# Substitutions in a minibinder against a Tsi6 domain-containing protein

The target is a Tsi6 domain-containing protein from Bacteroidota, possibly a single domain of it. Its binding site consists of helical surfaces and a neighbouring loop.

Target sequence: MYTDLEDNLTKKYYHEIVGKALLQAKEEYERSPDTPMNISFYNQLLDIKKTVIDHNEVYTKDEAYKKYPMAVMITRNFVAEEANIDYANMLKDIVWGISLYPTMIEE

Starting minibinder, 85 residues: MSEAKRRLLALIAKSIEENGDPYEALFDFIAVANQRHMALKRELRENRGSLSEEEIEALEEAIEEAREETEVGFEVNPELVAEDQ

A model of the two together, with the target as the first chain:
Amino acid sequence: MYTDLEDNLTKKYYHEIVGKALLQAKEEYERSPDTPMNISFYNQLLDIKKTVIDHNEVYTKDEAYKKYPMAVMITRNFVAEEANIDYANMLKDIVWGISLYPTMIEE
Amino acid sequence: MSEAKRRLLALIAKSIEENGDPYEALFDFIAVANQRHMALKRELRENRGSLSEEEIEALEEAIEEAREETEVGFEVNPELVAEDQ
């Protein structure tokens, strides 16, 4: 069961959910590589890891949602019949957490 | 430039002119294209046994068009369109 980021707002937990999301996004892309949303989500997650986590780039909330439309697309396009609710919540939390990441405690 | 990209850029330009916002037109375009792509794939999957070869080919073409629209949507940077206005 997924623990919301706001309930464990730490860099360690943020790294964990980005890692888990990357694994699942890769699996979704491999299952249906002809679905552009799948490769786009995987690429967005790779870019978040590179820019936010690895390079400590700072983004405002508005900048994050514009650069990483993944959260908006989940809201508009998520289909319950293929639902991984935990995955969907994880993706939304990852984008929500971008602007907060520089101020998160380590653990 | 693909026809999908040309149409999307025109929609974004119109949205900038009317609303001053390039992002909503982009996000709407992606959402609609993706929904259509998934719906067409489902239609083909569920009905393949009852469709003629010609009907299958038409669906596959429509599927590819919707796929391309979705892909183009994720590739376009709407800020570049706003910059040209």
């Amino acid at each position: 069961m997924y623990t919301d980021l706001e309930d464990n707002l730490t860099k360690k937990y943020y790294h964990e959910i980005v890692g888990k999301a990357l694994l699942q996004a890769k699996e979704e892309y491999e299952r249906s590589p002809d679905t552009p949303m799948n490769i786009s989500f995987y690429n967005q997650l790779l870019d978040i890891k590179k820019t936010v986590i690895d390079h400590n780039e700072v983004y405002t909330k508005d900048e994050a949602y514009k650069k990483y439309p993944m959260a908006v697309m989940i809201t508009r396009n998520f289909v319950a019949e293929e639902a991984n609710i935990d995955y969907a919540n994880m993706l939304k939390d990852i984008v929500w957490g971008i602007s907060l990441y520089p101020t998160m405690i380590e653990e | 430039m693909s026809e999908a990209k040309r149409r999307l850029l025109a929609l974004i330009a119109k949205s900038i002119e009317e609303n001053g916002d390039p992002y909503e037109a982009l996000f709407d375009f992606i959402a609609v294209a993706n929904q259509r792509h998934m719906a067409l794939k489902r239609e083909l999957r569920e009905n393949r046994g009852s469709l003629s070869e010609e009907e299958i080919e038409a669906l596959e073409e429509a599927i590819e068009e919707a796929r391309e629209e979705t892909e183009v949507g994720f590739e376009v940077n709407p800020e570049l369109v706003a910059e040209d206005q």

The site has a nonpolar centre (target P36, M37, P69, V72 and M73), bordered by loop residues S32, D34 and T35 and by helical K66, K67, R76 and N77. The binder meets it with helices 2 and 3. All structures and outcomes here come from computation, not from an assay. Each mutant is built on, and compared with, the best design so far, called the working design.

## 1. E to D at position 24, F to S at 27, F to Y at 74

This mutant is predicted to bind far less avidly than the starting design, which is retained. Originally, binder E24 pairs with target R76, while F27 and F74 cover the nonpolar centre. The mutant cannot be placed reliably. Losing one ring and adding a hydroxyl to the other may spoil that cover, but the effects are not separated.

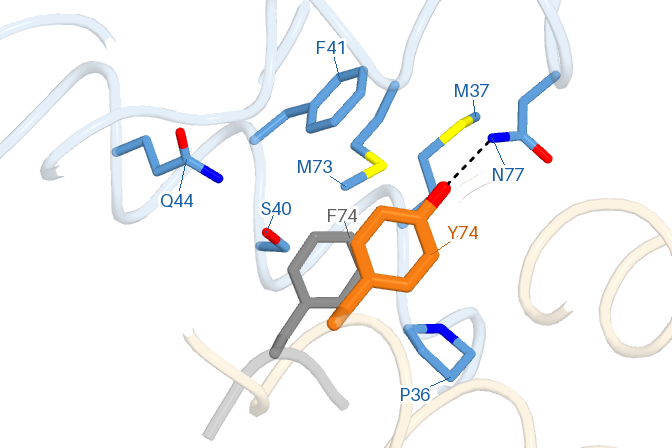
F to Y at position 74 near target P36, M37, S40 and M73, with the old side chain gray, the new one orange and target residues blue. Each close-up shows one of several predicted models, with close polar atoms joined by dashes; some don't hold up in repeat predictions, and the text doesn't count them.

## 2. N to Q at position 77

Of the two designs, the better predicted binder is the mutant, which becomes the working design. Binder N77 has no stable partner, whereas Q77 hydrogen-bonds to the backbone of target K66 and K67 and rests against P69. The extra methylene probably brings the amide within reach.

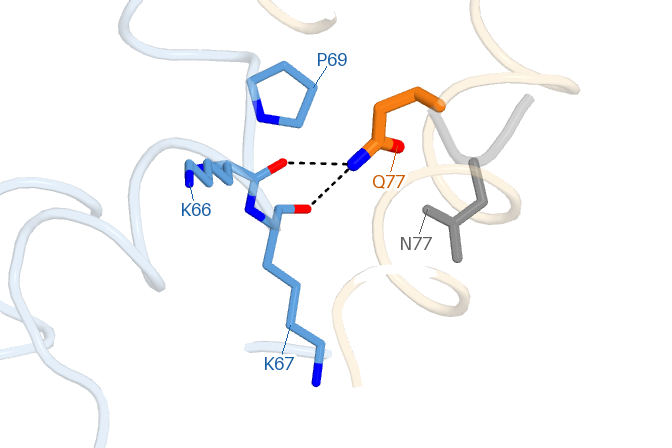
N to Q at position 77, with target K66, K67 and P69.

## 3. E to Q at position 55, E to A at 71

All told, this mutant is expected to bind more strongly, and both substitutions are kept. Position 55 has no lasting target contact in either form, while 71 lies against target P36 in both. Alanine may suit that nonpolar ring better than a carboxylate does, although either substitution could be responsible.

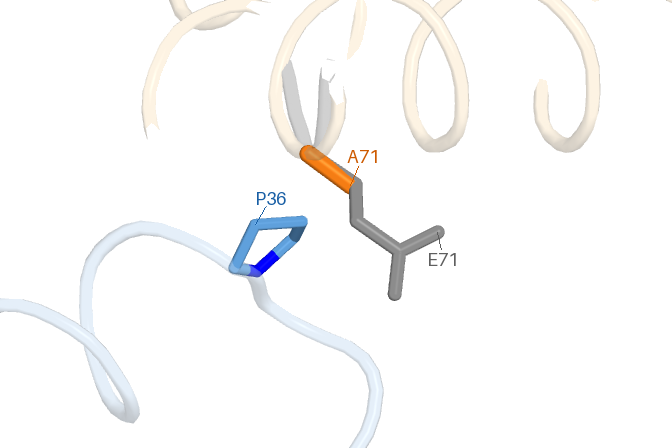
E to A at position 71, beside target P36.

## 4. N to H at position 34

With this substitution alone, the binder is predicted to fall far short of the working design, which stands. Histidine keeps asparagine's contact with target M37 but not its hydrogen bond to target N77. Binder A31 also leaves target R76, and K41 loses its hydrogen bonds to target S32 and T35, suggesting that the ring unsettles its neighbours in this sequence.

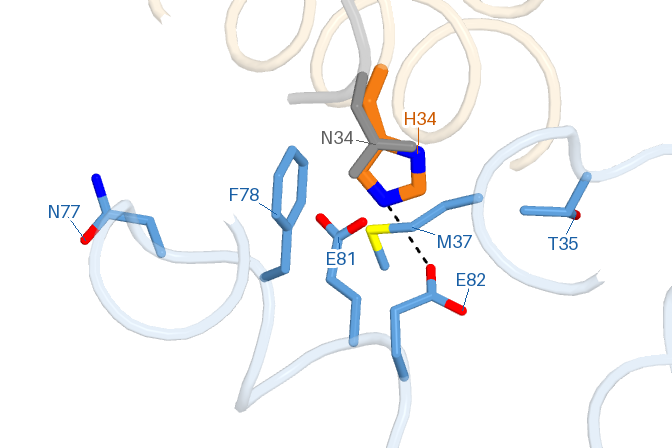
N to H at position 34, near target T35, M37 and N77.

## 5. R to D at position 42, F to V at 74

The computed verdict is strongly destabilizing for binding, and the pair is dropped. D42 forfeits the salt bridge from binder R42 to target E82. V74 reaches only target S40, whereas phenylalanine also covers P36, M37 and M73. Both charge reversal and reduced nonpolar coverage plausibly contribute.

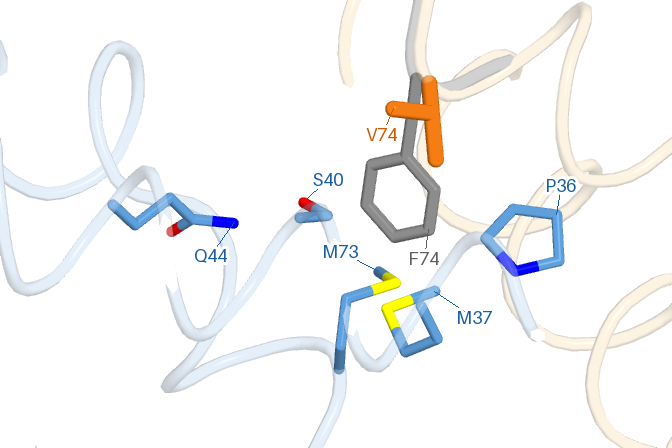
F to V at position 74, facing target P36, M37, S40 and M73.

## 6. Y to N at position 23, H to F at 37

This mutant is expected to bind much less avidly than the working design and is discarded. N23 loses the tyrosine's contact with target K66. F37 settles against target T35, which histidine only grazes, but binder M38 and K41 lose hold of T35, and A31 leaves target R76. New contacts from binder F27 to R76 and D84 to K66 apparently do not compensate.

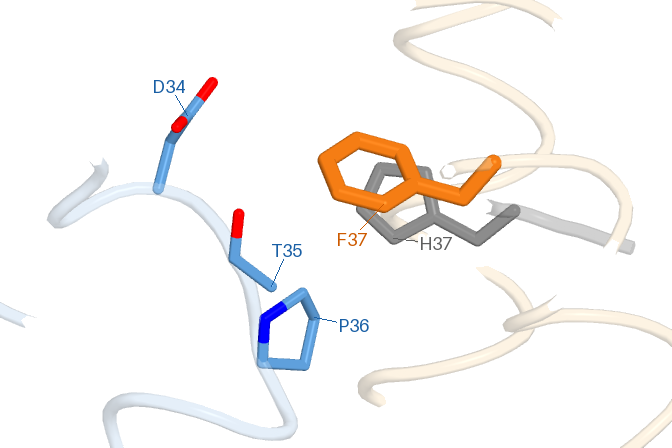
H to F at position 37, beside target D34, T35 and P36.

## 7. T to V at position 70, A to K at 71

Neither this mutant nor the working design is clearly the better predicted binder, so T70 and A71 stay. Both positions still touch target P36, though binder F74 no longer does. Valine and the aliphatic stem of lysine may serve about as well against the proline.

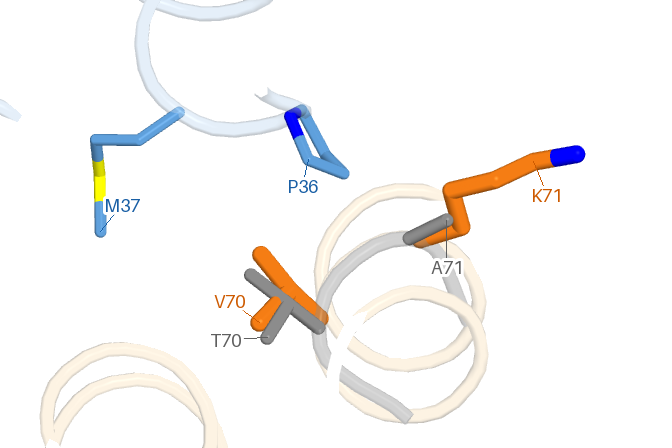
T to V at position 70 and A to K at 71, with target P36 and M37.

## 8. E to A at position 83

Overall, modelled binding is essentially unchanged, and E83 stays. Neither side chain engages the target steadily from this position near the binder's C terminus, which probably explains the indifference.

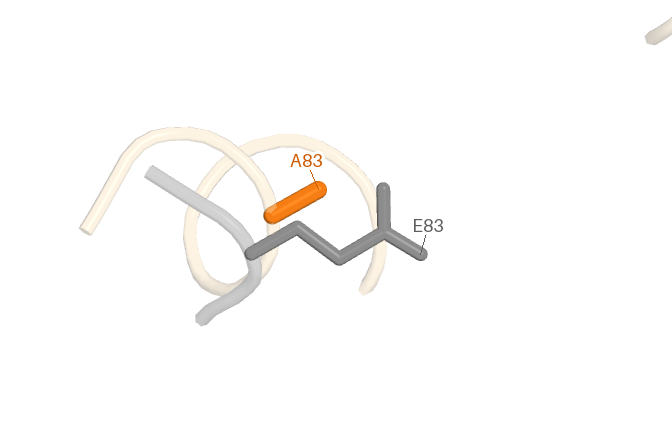
E to A at position 83, with no target residue near enough to draw.

## 9. K to Y at position 41, F to W at 74

With this pair, the binder is predicted to underperform by a wide margin, and neither substitution is kept. No dependable bound arrangement emerges. Tyrosine cannot reproduce the salt bridge from binder K41 to target D34 and may lose its hydrogen bonds to S32 and T35, while tryptophan may crowd the nonpolar centre.

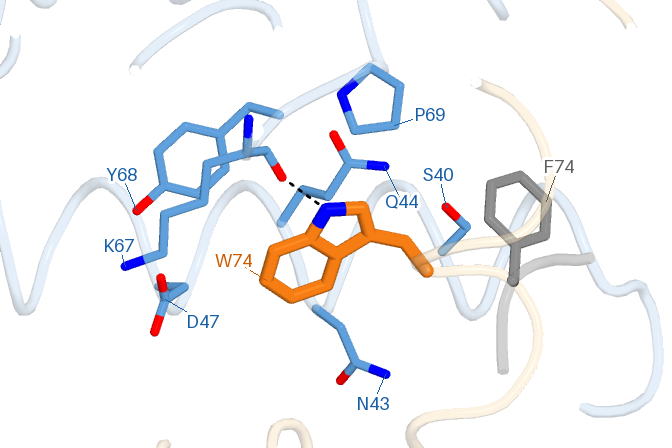
F to W at position 74, with target S40, Q44, K67 and P69.

## 10. F to Y at position 29, N to H at 34, E to A at 54

This combination is computed to stabilize binding and becomes the working design. H34 again touches target M37 without bonding to target N77. The salt bridge to target R76 passes from binder E24 to D28, and K41 loses its bond to target T35.

Positions 29 and 54 make no steady target contact before or after, so the contacts do not explain the reversal from mutant 4. A substitution that is costly alone can still belong to a favorable combination.

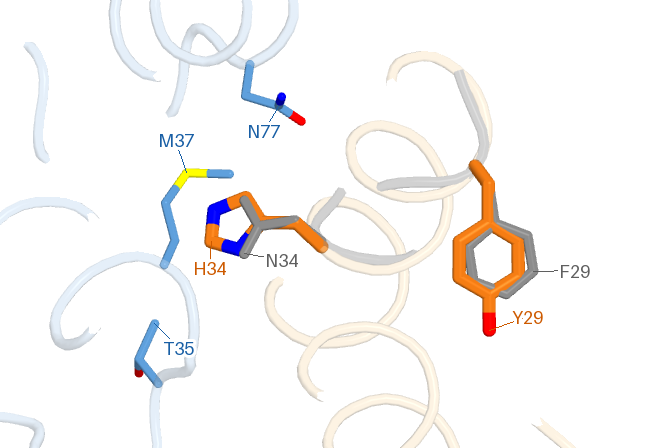
N to H at position 34 and F to Y at 29, with target T35, M37 and N77.

## 11. Y to M at position 23, E to R at 24

This mutant is predicted to bind far less avidly and is set aside. Its placement on the target is uncertain. Methionine removes the ring lying against target K66, and arginine puts a positive charge where E24 skims target R76, possibly causing repulsion.

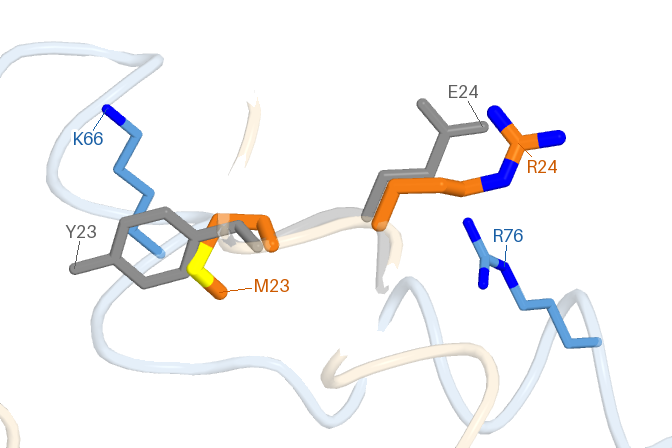
Y to M at position 23 and E to R at 24, overlaid on the earlier design's pose beside target K66 and R76.

## 12. H to L at position 34, Q to M at 35

Of the two, the working design is by far the better predicted binder and is retained. Leucine preserves the contact with target M37, but methionine loses the hydrogen bonds from binder Q35 to target N77 and the R76 backbone. Binder M38, K41 and Q77 also lose interactions, although E24 regains its bridge to R76 and F74 meets target M73. The missing amide is a plausible, unisolated cause.

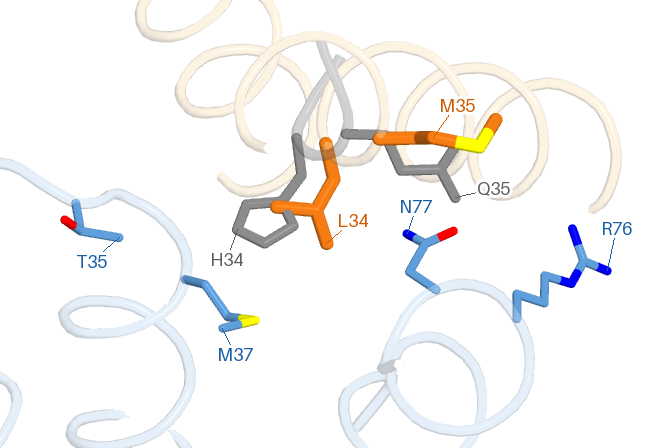
H to L at position 34 and Q to M at 35, with target T35, M37, R76 and N77.

## 13. E to D at position 24, P to Q at 78

All told, this mutant is predicted to bind more strongly, and both substitutions carry forward. Where E24 only brushes target R76, D24 forms a backbone hydrogen bond and a salt bridge, replacing the bridge from binder D28. Q78 grazes target K67, with which proline has no steady contact. The shorter acid may fit better, and removing proline may ease helix 3.

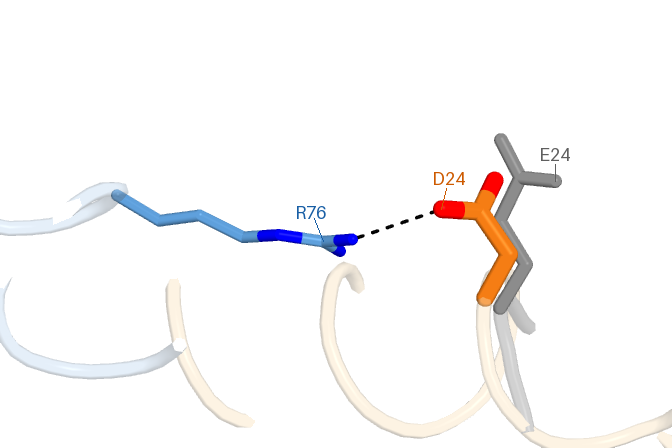
E to D at position 24, beside target R76.

## 14. Q to R at position 35, Q to N at 77

With these substitutions, predicted binding tracks the working design closely, so both glutamines stay. R35 preserves the hydrogen bonds to target N77 and the R76 backbone. Binder N77 now reaches target K66 and P69 but lacks glutamine's bond to K67. New contacts from binder F74 to target P69 and M73 may offset that loss.

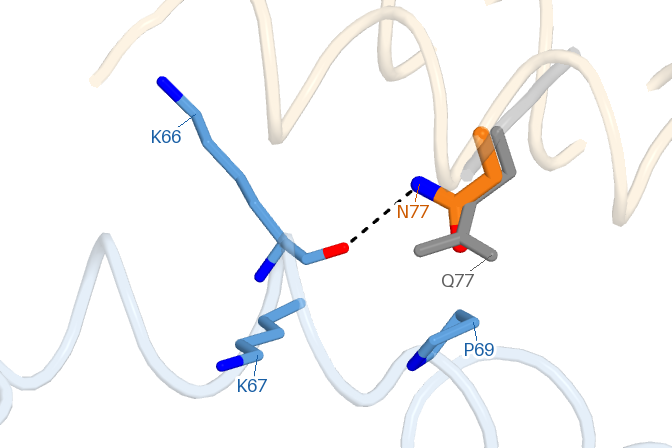
Q to N at position 77, with target K66, K67 and P69.

## 15. F to W at position 74, V to D at 81

The computed effect on binding is strongly destabilizing, and the pair is dropped. W74 keeps target P36, M37 and S40 and adds P69 and M73, while D81 exchanges valine's nonpolar contact with target K67 for a salt bridge. These apparent gains do not explain the result; crowding or the cost of desolvating aspartate might.

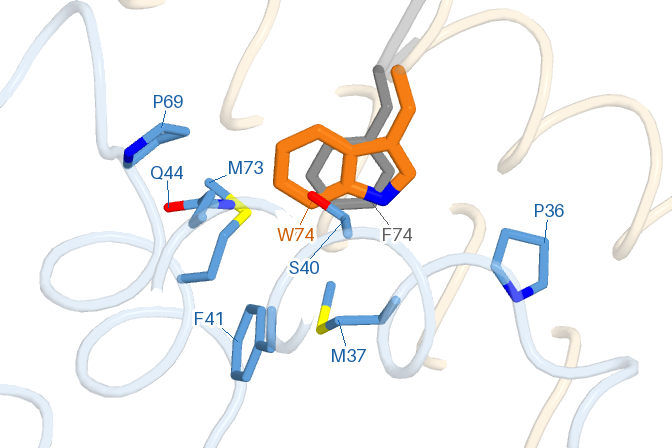
F to W at position 74, among target P36, M37, S40, P69 and M73.

## 16. Y to S at position 23, A to G at 31, R to K at 67

This mutant is expected to bind less avidly and is not adopted. S23 loses target K66, and G31 gives up target R76, merely brushing M73. Binder K67 keeps target P36 and adds D34. Binder D28 regains its bridge to R76, but D24, Q35 and Q77 lose hydrogen bonding. The smaller residues may loosen the seating of helix 2.

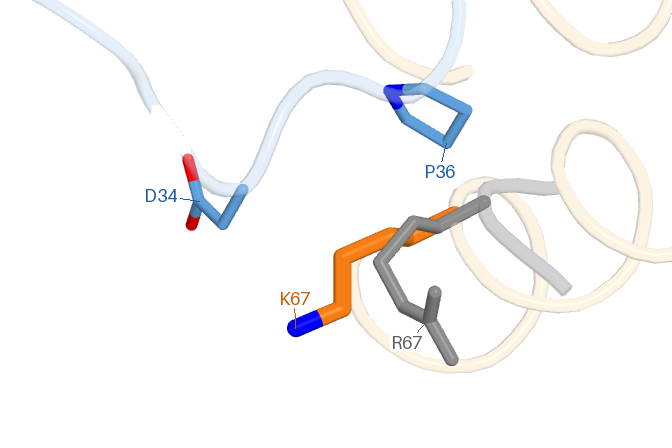
R to K at position 67, beside target D34 and P36.

## The final design and what the target favors

Mutant 13 is the best design overall, with a confidently modelled interface and far better predicted binding than the start. It carries the new residues D24, Y29, H34, A54, Q55, A71, Q77 and Q78.

Final sequence: MSEAKRRLLALIAKSIEENGDPYDALFDYIAVAHQRHMALKRELRENRGSLSEAQIEALEEAIEEAREETAVGFEVQQELVAEDQ

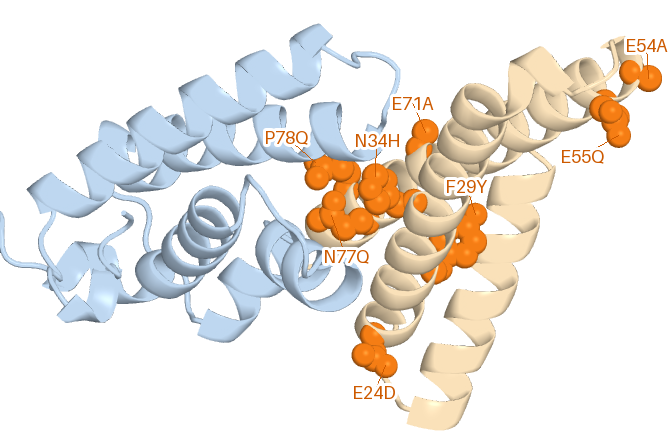
The whole final complex, with the target pale blue, the binder pale orange and side chains that differ from the start as orange spheres.

The predictions favor nonpolar cover at the centre: binder F27 and I30 around target M73, F74 over P36 and M37, and A31 against R76. Binder positions 70 and 71, beside P36, appear more permissive, while histidine at 34, against M37, is favored only in combination.

At the rim, they favor well-placed polar groups: an acid at binder position 24 for target R76, a hydrogen-bond donor such as Q or R at 35 for target R76 and N77, and lysine at 41 for target S32 and D34. Glutamine at 77, reaching the backbone of target K66 and K67, is the only gain traced to a single substitution. Binder Y23 and V81 supply aromatic and aliphatic surface against those same lysines.

The predictions disfavor mutants that replace binder Y23, F27, K41 or F74, reverse the charge at 24 or 42, make 35 nonpolar or put an acid at 81. These cautions all rest on combined substitutions, so the cost at any one position remains an inference.